Engineer: The target is a predicted esterase from Enterobacterales.

Target sequence: MIIYLHGFDSNSPGNHEKVLQLQFIDPDVRLISYSTLHPKHDMQHLLKEVDKMLQLNADERPLICGVGLGGFWAERIGFLCDIRQVVFNPNLFPDENMEGKIDRPEEYMDIATKVRE

Starting minibinder: MEEDVEKLREELKGYFVELELDGRDNIRVNIGPVETEEAGRRVFSLAWIAAVRMMKAAEEADQ

Predicted starting complex, target first:
């Protein structure tokens, strides 16, 4: 099982291609949709969905993968759920990069500190 | 895991790709500047597939 997290401004063609590439490695690819706009809510949503998948598949260890902002979340969720991650160009400074793009970019500050550690 | 990551670095030599392995066997793949968007997509596909395949093989070996 591979869990895939999309990036900000989820452009359908780019994400679809990445999912298809992962499916050649493992046919069980699970895309978790999240808002990308509400960091605290997104964190709770991602934790809930990943925890549910782990409970339903207790005998299987997943990989979590993500690109850009999805790479940021894949690192954070992978650490918290103790699953291996493969991340591609992760956004390590969303507290800075998301300013002007979302209402409350400051909500990233504590989370981003943890990911950069 | 370190040996597998080093093999992947050799395969990607000549591309602007950096692989970071942490103490928990997690991988970051960083692509540097490329001349075109098409070149970026090619390097991404090569590095993405190779890194995920390597991690799947390592996970299966640990079972």
């Amino acid at each position: 099982m591979i869990i895939y997290l999309h990036g900000f401004d989820s452009n359908s063609p780019g994400n679809h291609e990445k999912v298809l590439q992962l499916q050649f490695i493992d046919p069980d690819v699970r895309l978790i949709s999240y808002s990308t706009l509400h960091p605290k809510h997104d964190m709770q949503h991602l934790l809930k969905e990943v925890d549910k998948m782990l409970q339903l598949n207790a005998d299987e260890r997943p990989l979590i993968c993500g690109v850009g902002l999805g790479g940021f979340w894949a690192e954070r969720i992978g650490f918290l759920c103790d699953i291996r991650q493969v991340v591609f160009n992760p956004n390590l400074f969303p507290d800075e990069n998301m300013e002007g793009k979302i209402d409350r970019p400051e909500e990233y500050m504590d989370i981003a500190t943890k990911v950069r550690e | 895991m370190e040996e597998d990551v080093e093999k992947l670095r050799e395969e990607l030599k000549g591309y602007f790709v950096e692989l970071e392995l942490d103490g928990r066997d997690n991988i970051r793949v960083n692509i540097g500047p490329v001349e075109t968007e098409e070149a970026g997509r090619r390097v991404f596909s090569l590095a993405w597939i190779a890194a995920v395949r390597m991690m799947k093989a390592a996970e299966e070996a640990d079972q």

Analyst: All structures and changes in binding here come from computation, not measurement.

Engineer: The first trial is Asn26→Thr, in the binder's second strand. Asn26 lies against the target's Gln85 and hydrogen-bonds to its backbone. What happens?

Analyst: The modelled interface holds steady, so the starting sequence remains the working design. Thr26 also hydrogen-bonds to target Gln85 and touches Glu75, which suggests that one small polar side chain can stand in for another.

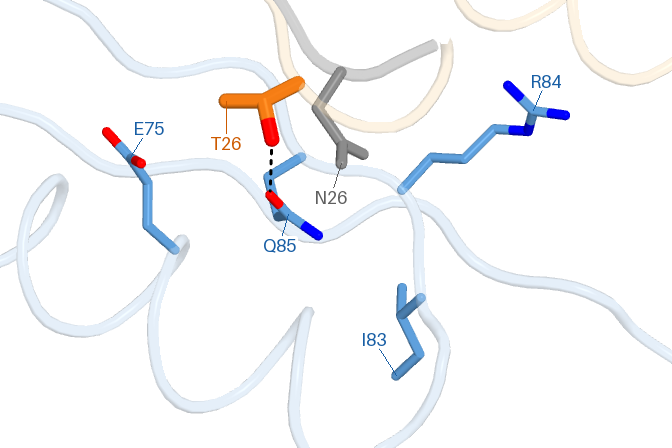
Asn26→Thr, with the old side chain in gray, the new one in orange, and target Glu75, Ile83, Arg84 and Gln85 in blue. Dashes in these pictures mark polar contacts in a single prediction; the discussion ignores those that don't recur across predictions.

Engineer: Lys56, in the binder's second helix, touches target Leu63 and forms a salt bridge with Asp26. What about Lys56→Ala?

Analyst: There is little change, and lysine stays. Ala56 has no lasting contact with the target. The lost bridge may be worth little because water competes for both charges.

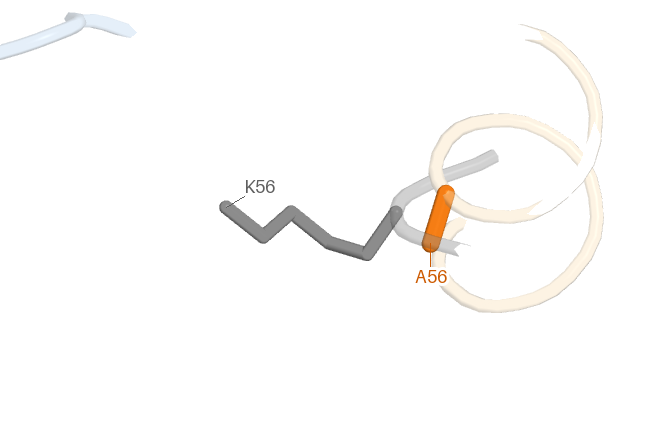
Lys56→Ala, with the old binder laid onto the new pose and no target residue near enough to draw.

Engineer: And Ile49→Arg with Glu59→Asp, in the same helix? Ile49 grazes target Ile25, while Glu59 touches target Arg61 and pairs with Arg84.

Analyst: The modelled interface is about the same, and neither mutation is kept. Arg49 rests against target Phe24 and Ile25, while the shorter Asp59 keeps the salt bridge but loses Arg61. Small gains and losses may cancel.

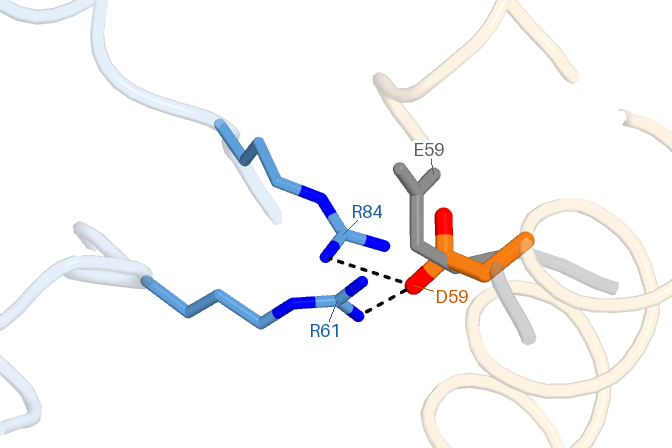
Glu59→Asp beside target Arg61 and Arg84, with the old binder laid onto the new pose.

Engineer: Arg24, in a binder loop, leans on target Phe79 and forms a salt bridge with Asp82. How does Arg24→Lys fare?

Analyst: It makes no real difference, so arginine stays. Lys24 only brushes target Phe79 and Arg84 and lacks the bridge, so those arginine contacts probably contribute little.

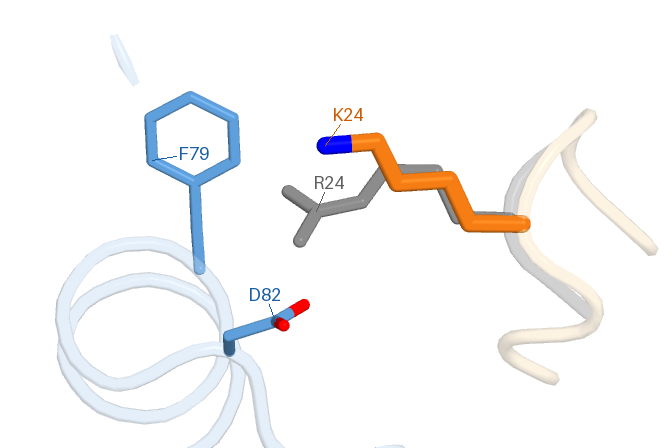
Arg24→Lys near target Phe79 and Asp82.

Engineer: What about Val34→Ala, at a binder loop position with no stable target contact?

Analyst: The modelled interface stays level, and valine is retained. Ala34 makes no stable contact either, which likely explains the indifference, although some contacts rearrange around binder residues 24 to 26.

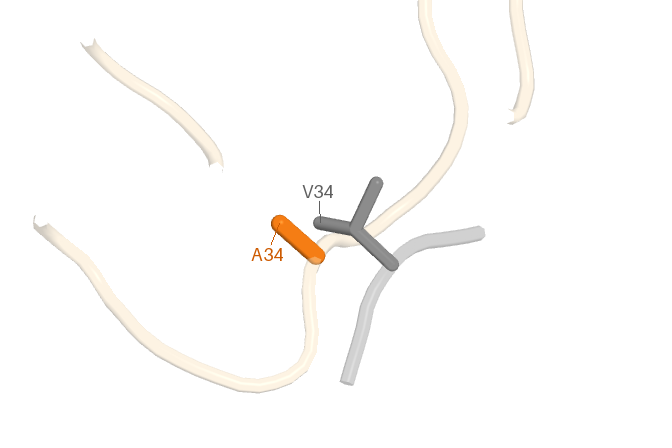
Val34→Ala, with no target residue close enough to show.

Engineer: Binder Trp48 sits on the second helix against target Tyr4, Gln21, Leu22, Cys65, Val67 and Phe88. What does Trp48→Phe do?

Analyst: The result is much the same, and the working design keeps tryptophan. Phe48 still meets target Leu22 and Phe88 but trades the others for Ile2, Ile25, Leu63 and Val86. This broad hydrophobic surface seems able to seat either ring.

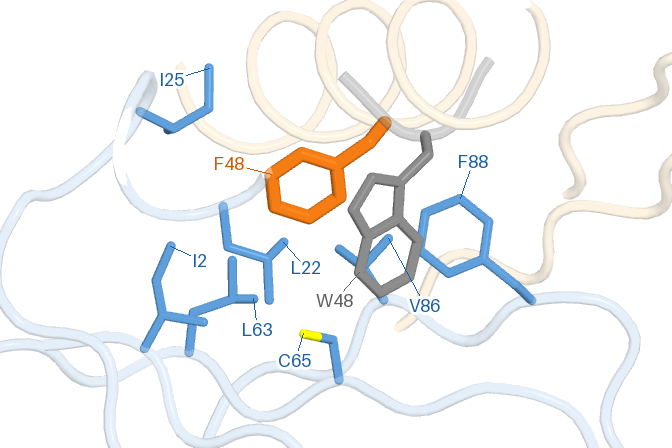
Trp48→Phe among target Ile2, Leu22, Ile25, Leu63, Cys65, Val86 and Phe88.

Engineer: Next is Val52→Asn with Glu59→Lys. Binder Val52 contacts target Leu22 and Ile25, and Glu59 has its salt bridge to target Arg84.

Analyst: The modelled interface deteriorates, and both are dropped. The binder cannot be placed reliably, so its new contacts are unknown. An amide may suit that hydrophobic patch poorly, and lysine could repel the target's arginines, but the effects cannot be separated.

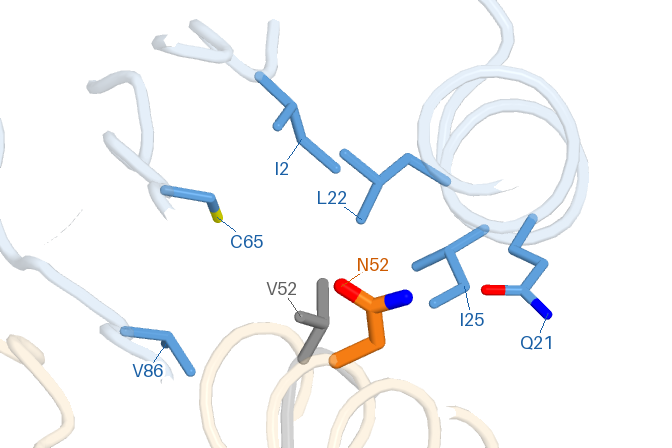
Val52→Asn laid onto the earlier design's pose, with target residues including Leu22, Ile25 and Val86.

Engineer: Binder Ile27, in the second strand, makes backbone-to-backbone hydrogen bonds with target Gln85 and Val87. What comes of Ile27→Tyr?

Analyst: A large deterioration of the modelled interface, so tyrosine is rejected. No dependable binding arrangement emerges. The bulky ring may not fit where the binder and target strands must lie close together.

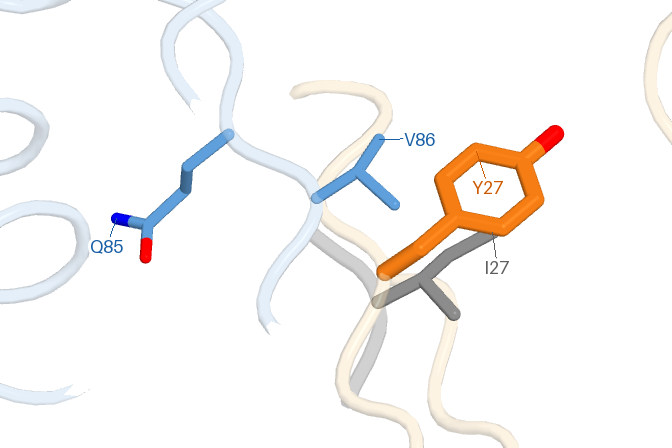
Ile27→Tyr beside target Gln85 and Val86.

Engineer: And Ile27→Leu, starting from that same backbone pairing?

Analyst: The modelled interface improves greatly, and this becomes the working design. Leu27 preserves the pairing and adds contact with target Val86. Elsewhere, binder Met1 reaches target Arg84, and binder Arg28 bonds to the backbone of target Val115. Leucine matches isoleucine in size but branches farther from the backbone, so shape is the likely explanation.

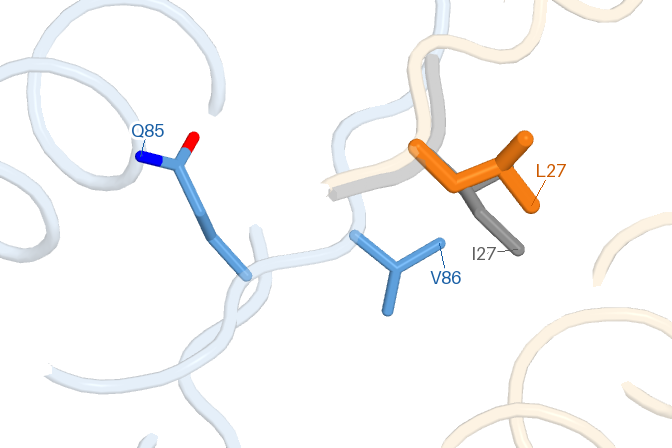
Ile27→Leu beside target Gln85 and Val86.

Engineer: Met55, on the binder's second helix, nestles against target Leu63, Arg84 and Val86. How about Met55→Glu?

Analyst: That makes the modelled interface deteriorate, so methionine stays. Glu55 keeps those neighbours and even forms a salt bridge with target Arg84. The bridge probably fails to repay the cost of stripping water from a carboxylate beside leucine and valine.

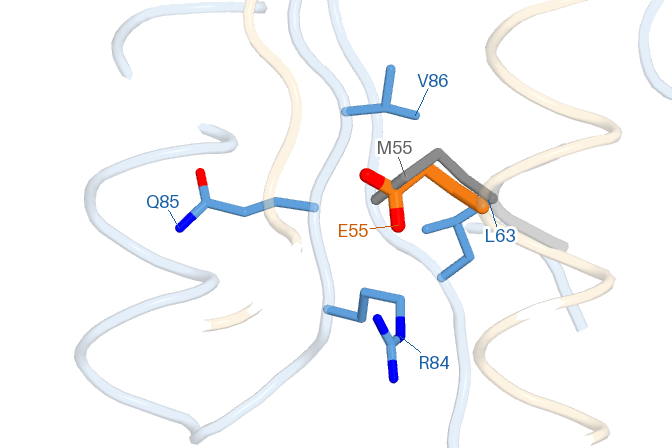
Met55→Glu with target Leu63, Arg84, Gln85 and Val86.

Engineer: What about Leu27→Met with Phe44→Val? Leu27 pairs with the target strand and touches Val86, while Phe44, on the binder's helix, meets target Lys18, Val67 and Phe88.

Analyst: The modelled interface deteriorates sharply, and neither is adopted. The binder's placement is too uncertain to give contacts. Valine could leave a gap where the ring was, and flexible methionine could fit less snugly than leucine; either or both may be responsible.

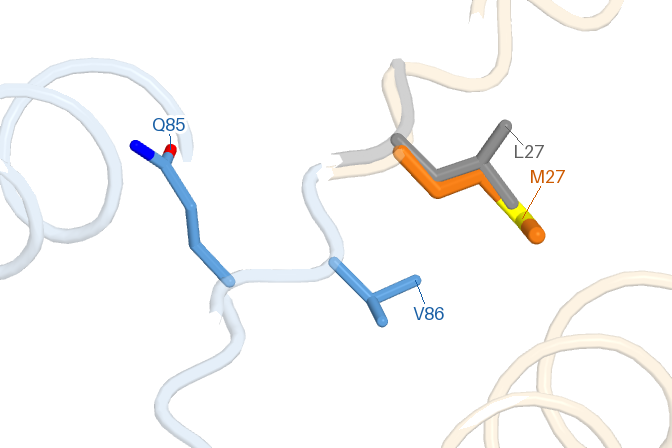
Leu27→Met next to target Gln85 and Val86.

Engineer: Now Arg28→Leu with Ile49→Leu. Binder Arg28 forms a salt bridge with target Glu75, lies along Val87, Pro90 and Leu92, and bonds to the Val115 backbone. Binder Ile49 just skims target Ile25.

Analyst: Together they cause a large deterioration and are discarded. Leu28 retains only target Val87 and Pro90, Leu49 still just skims Ile25, and the binder shifts. Losing arginine's reach and charge is a plausible cause, though this pair does not isolate it.

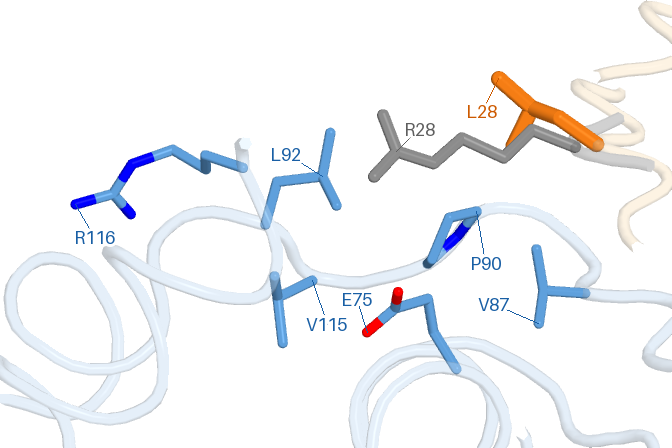
Arg28→Leu with target Glu75, Val87, Pro90, Leu92, Val115 and Arg116.

Engineer: How does Trp48→Phe fare with Leu27 in place? Here Trp48 touches target Tyr4, Lys18, Leu22, Val67 and Phe88, and hydrogen-bonds to Gln21.

Analyst: The modelled interface improves, and Phe48 joins the working design. It gives up the hydrogen bond and target Val67 but keeps the other neighbours, whereas in the earlier, neutral trial it moved toward Val86. Perhaps binder Leu27, now lying against Val86, helps the smaller ring settle. A mutation's value can depend on its surroundings.

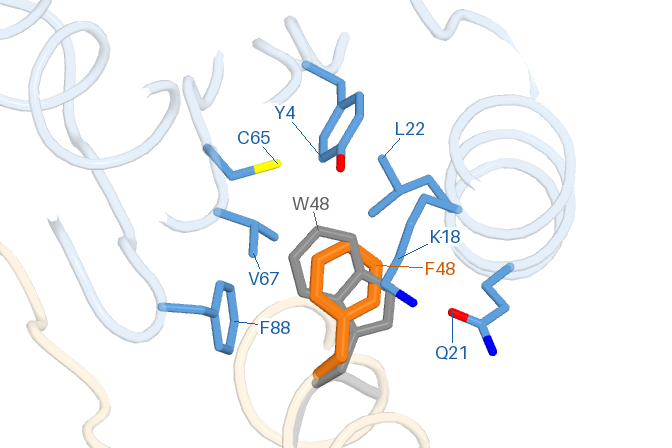
Trp48→Phe among target Tyr4, Lys18, Gln21, Leu22, Cys65, Val67 and Phe88.

Engineer: And Val52→Thr with Glu59→Asn? Val52 now touches target Leu22, Ile25 and Phe88, and Glu59 still meets target Arg61 and Arg84.

Analyst: With this pair the modelled interface improves, and both carry forward. Thr52 keeps target Leu22 and Ile25, probably because it is shaped like valine. Asn59 loses the salt bridge but stays against target Arg84 and hydrogen-bonds to the Arg61 backbone. Binder Phe48 also gains target Cys65 and Val67. Neither mutation can be credited alone.

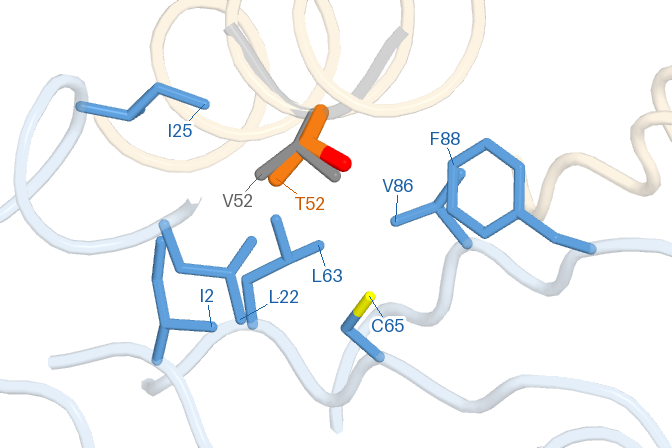
Val52→Thr with target residues including Leu22, Ile25 and Phe88.

Engineer: Ile31, in the binder's second strand, hydrogen-bonds through its backbone to target Asn89. What does Ile31→Ser do?

Analyst: The modelled interface deteriorates severely, so isoleucine stays. Ser31 keeps that bond, adds another to target Asn89 and touches Phe88, so its contacts don't explain the result. Isoleucine may support the strand or the binder's own core.

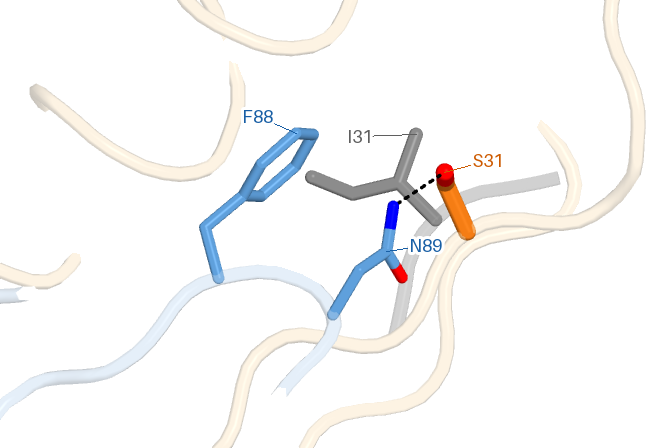
Ile31→Ser beside target Phe88 and Asn89.

Engineer: Next is Arg24→Tyr with Lys56→Asn. Arg24 rests on target Phe79, and Lys56 now touches target Ile2 and Ile25 while bridging to Asp26.

Analyst: A steep deterioration follows, and the working design is unchanged. There is no trustworthy model of the complex to explain it. Each position tolerated a different substitution earlier, so the cause may be these particular side chains, their combination or the changed background.

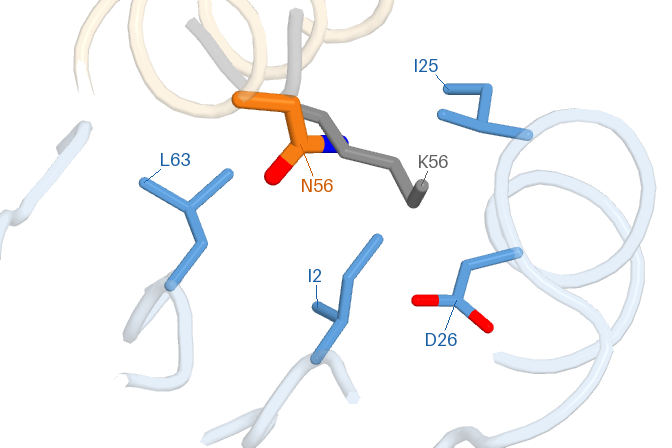
Lys56→Asn laid onto the earlier design's pose, near target Ile2, Ile25, Asp26 and Leu63.

Engineer: What about Ile31→Ser with Asn59→Tyr? Ile31 has its backbone bond to target Asn89, and Asn59 engages target Arg61 and Arg84.

Analyst: The modelled interface deteriorates greatly, and neither is kept. Ser31 makes the same contacts as before. Tyr59 lies against both target arginines without the backbone bond, and binder Asp62 loses its salt bridge to Arg84. Serine alone already does large damage, so tyrosine's share is unclear.

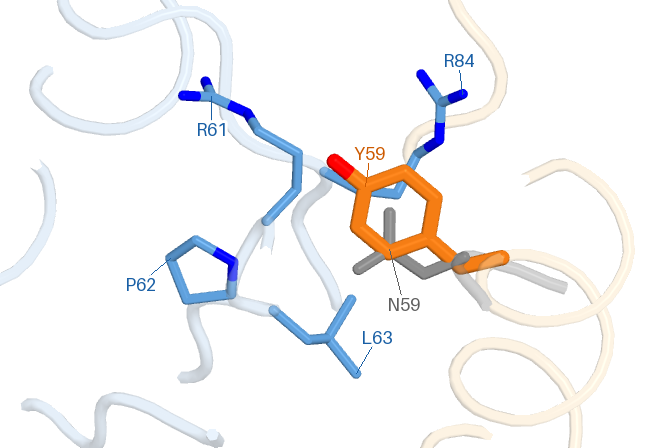
Asn59→Tyr with target Arg61, Pro62, Leu63 and Arg84.

Engineer: And Asn26→Glu? Binder Asn26 still touches target Gln85 and bonds to its backbone.

Analyst: Here the modelled interface deteriorates, so asparagine remains. Glu26 touches target Gln85 without that bond and sits close to Glu75, while binder Arg28 loses some contact with target Glu75 and Pro90. Uncharged threonine was tolerated here, which points to repulsion between the glutamates.

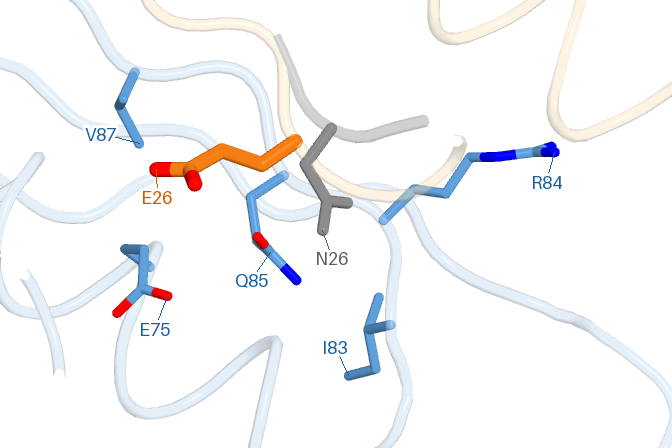
Asn26→Glu near target Glu75, Ile83, Arg84, Gln85 and Val87.

Engineer: Which design ranks best overall?

Analyst: The one carrying Ile27→Leu, Trp48→Phe, Val52→Thr and Glu59→Asn. Its modelled interface is greatly improved over the start and is predicted with confidence.

Final sequence: MEEDVEKLREELKGYFVELELDGRDNLRVNIGPVETEEAGRRVFSLAFIAATRMMKAANEADQ

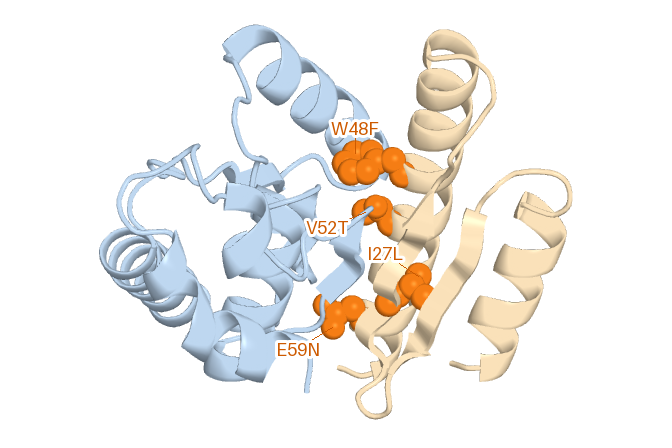
The whole final complex, with the target in pale blue, the binder in pale orange, and side chains that differ from the start as orange spheres.

Engineer: What does this target want from a binder?

Analyst: The predictions favor a strand and a helix working together. The backbone of binder residues 27, 29 and 31 bonds along target Gln85 to Asn89. On that strand, the favored side chains are a small uncharged polar one at 26, leucine at 27 against target Val86, isoleucine at 31, and probably arginine at 28 for target Glu75.

The helix covers the hydrophobic surface around target Leu22, Val67 and Phe88. The predictions favor an aromatic ring at binder position 48, preferably phenylalanine once Leu27 is present, and nonpolar methionine at 55. Phe44, Thr52 and Asn59 also appear suitable, though their evidence comes from paired mutations.

They disfavor glutamate at 26 or 55, tyrosine at 27 and serine at 31. An added salt bridge or hydrogen bond does not by itself mean better predicted binding, since a side chain's shape and surroundings seem to matter at least as much.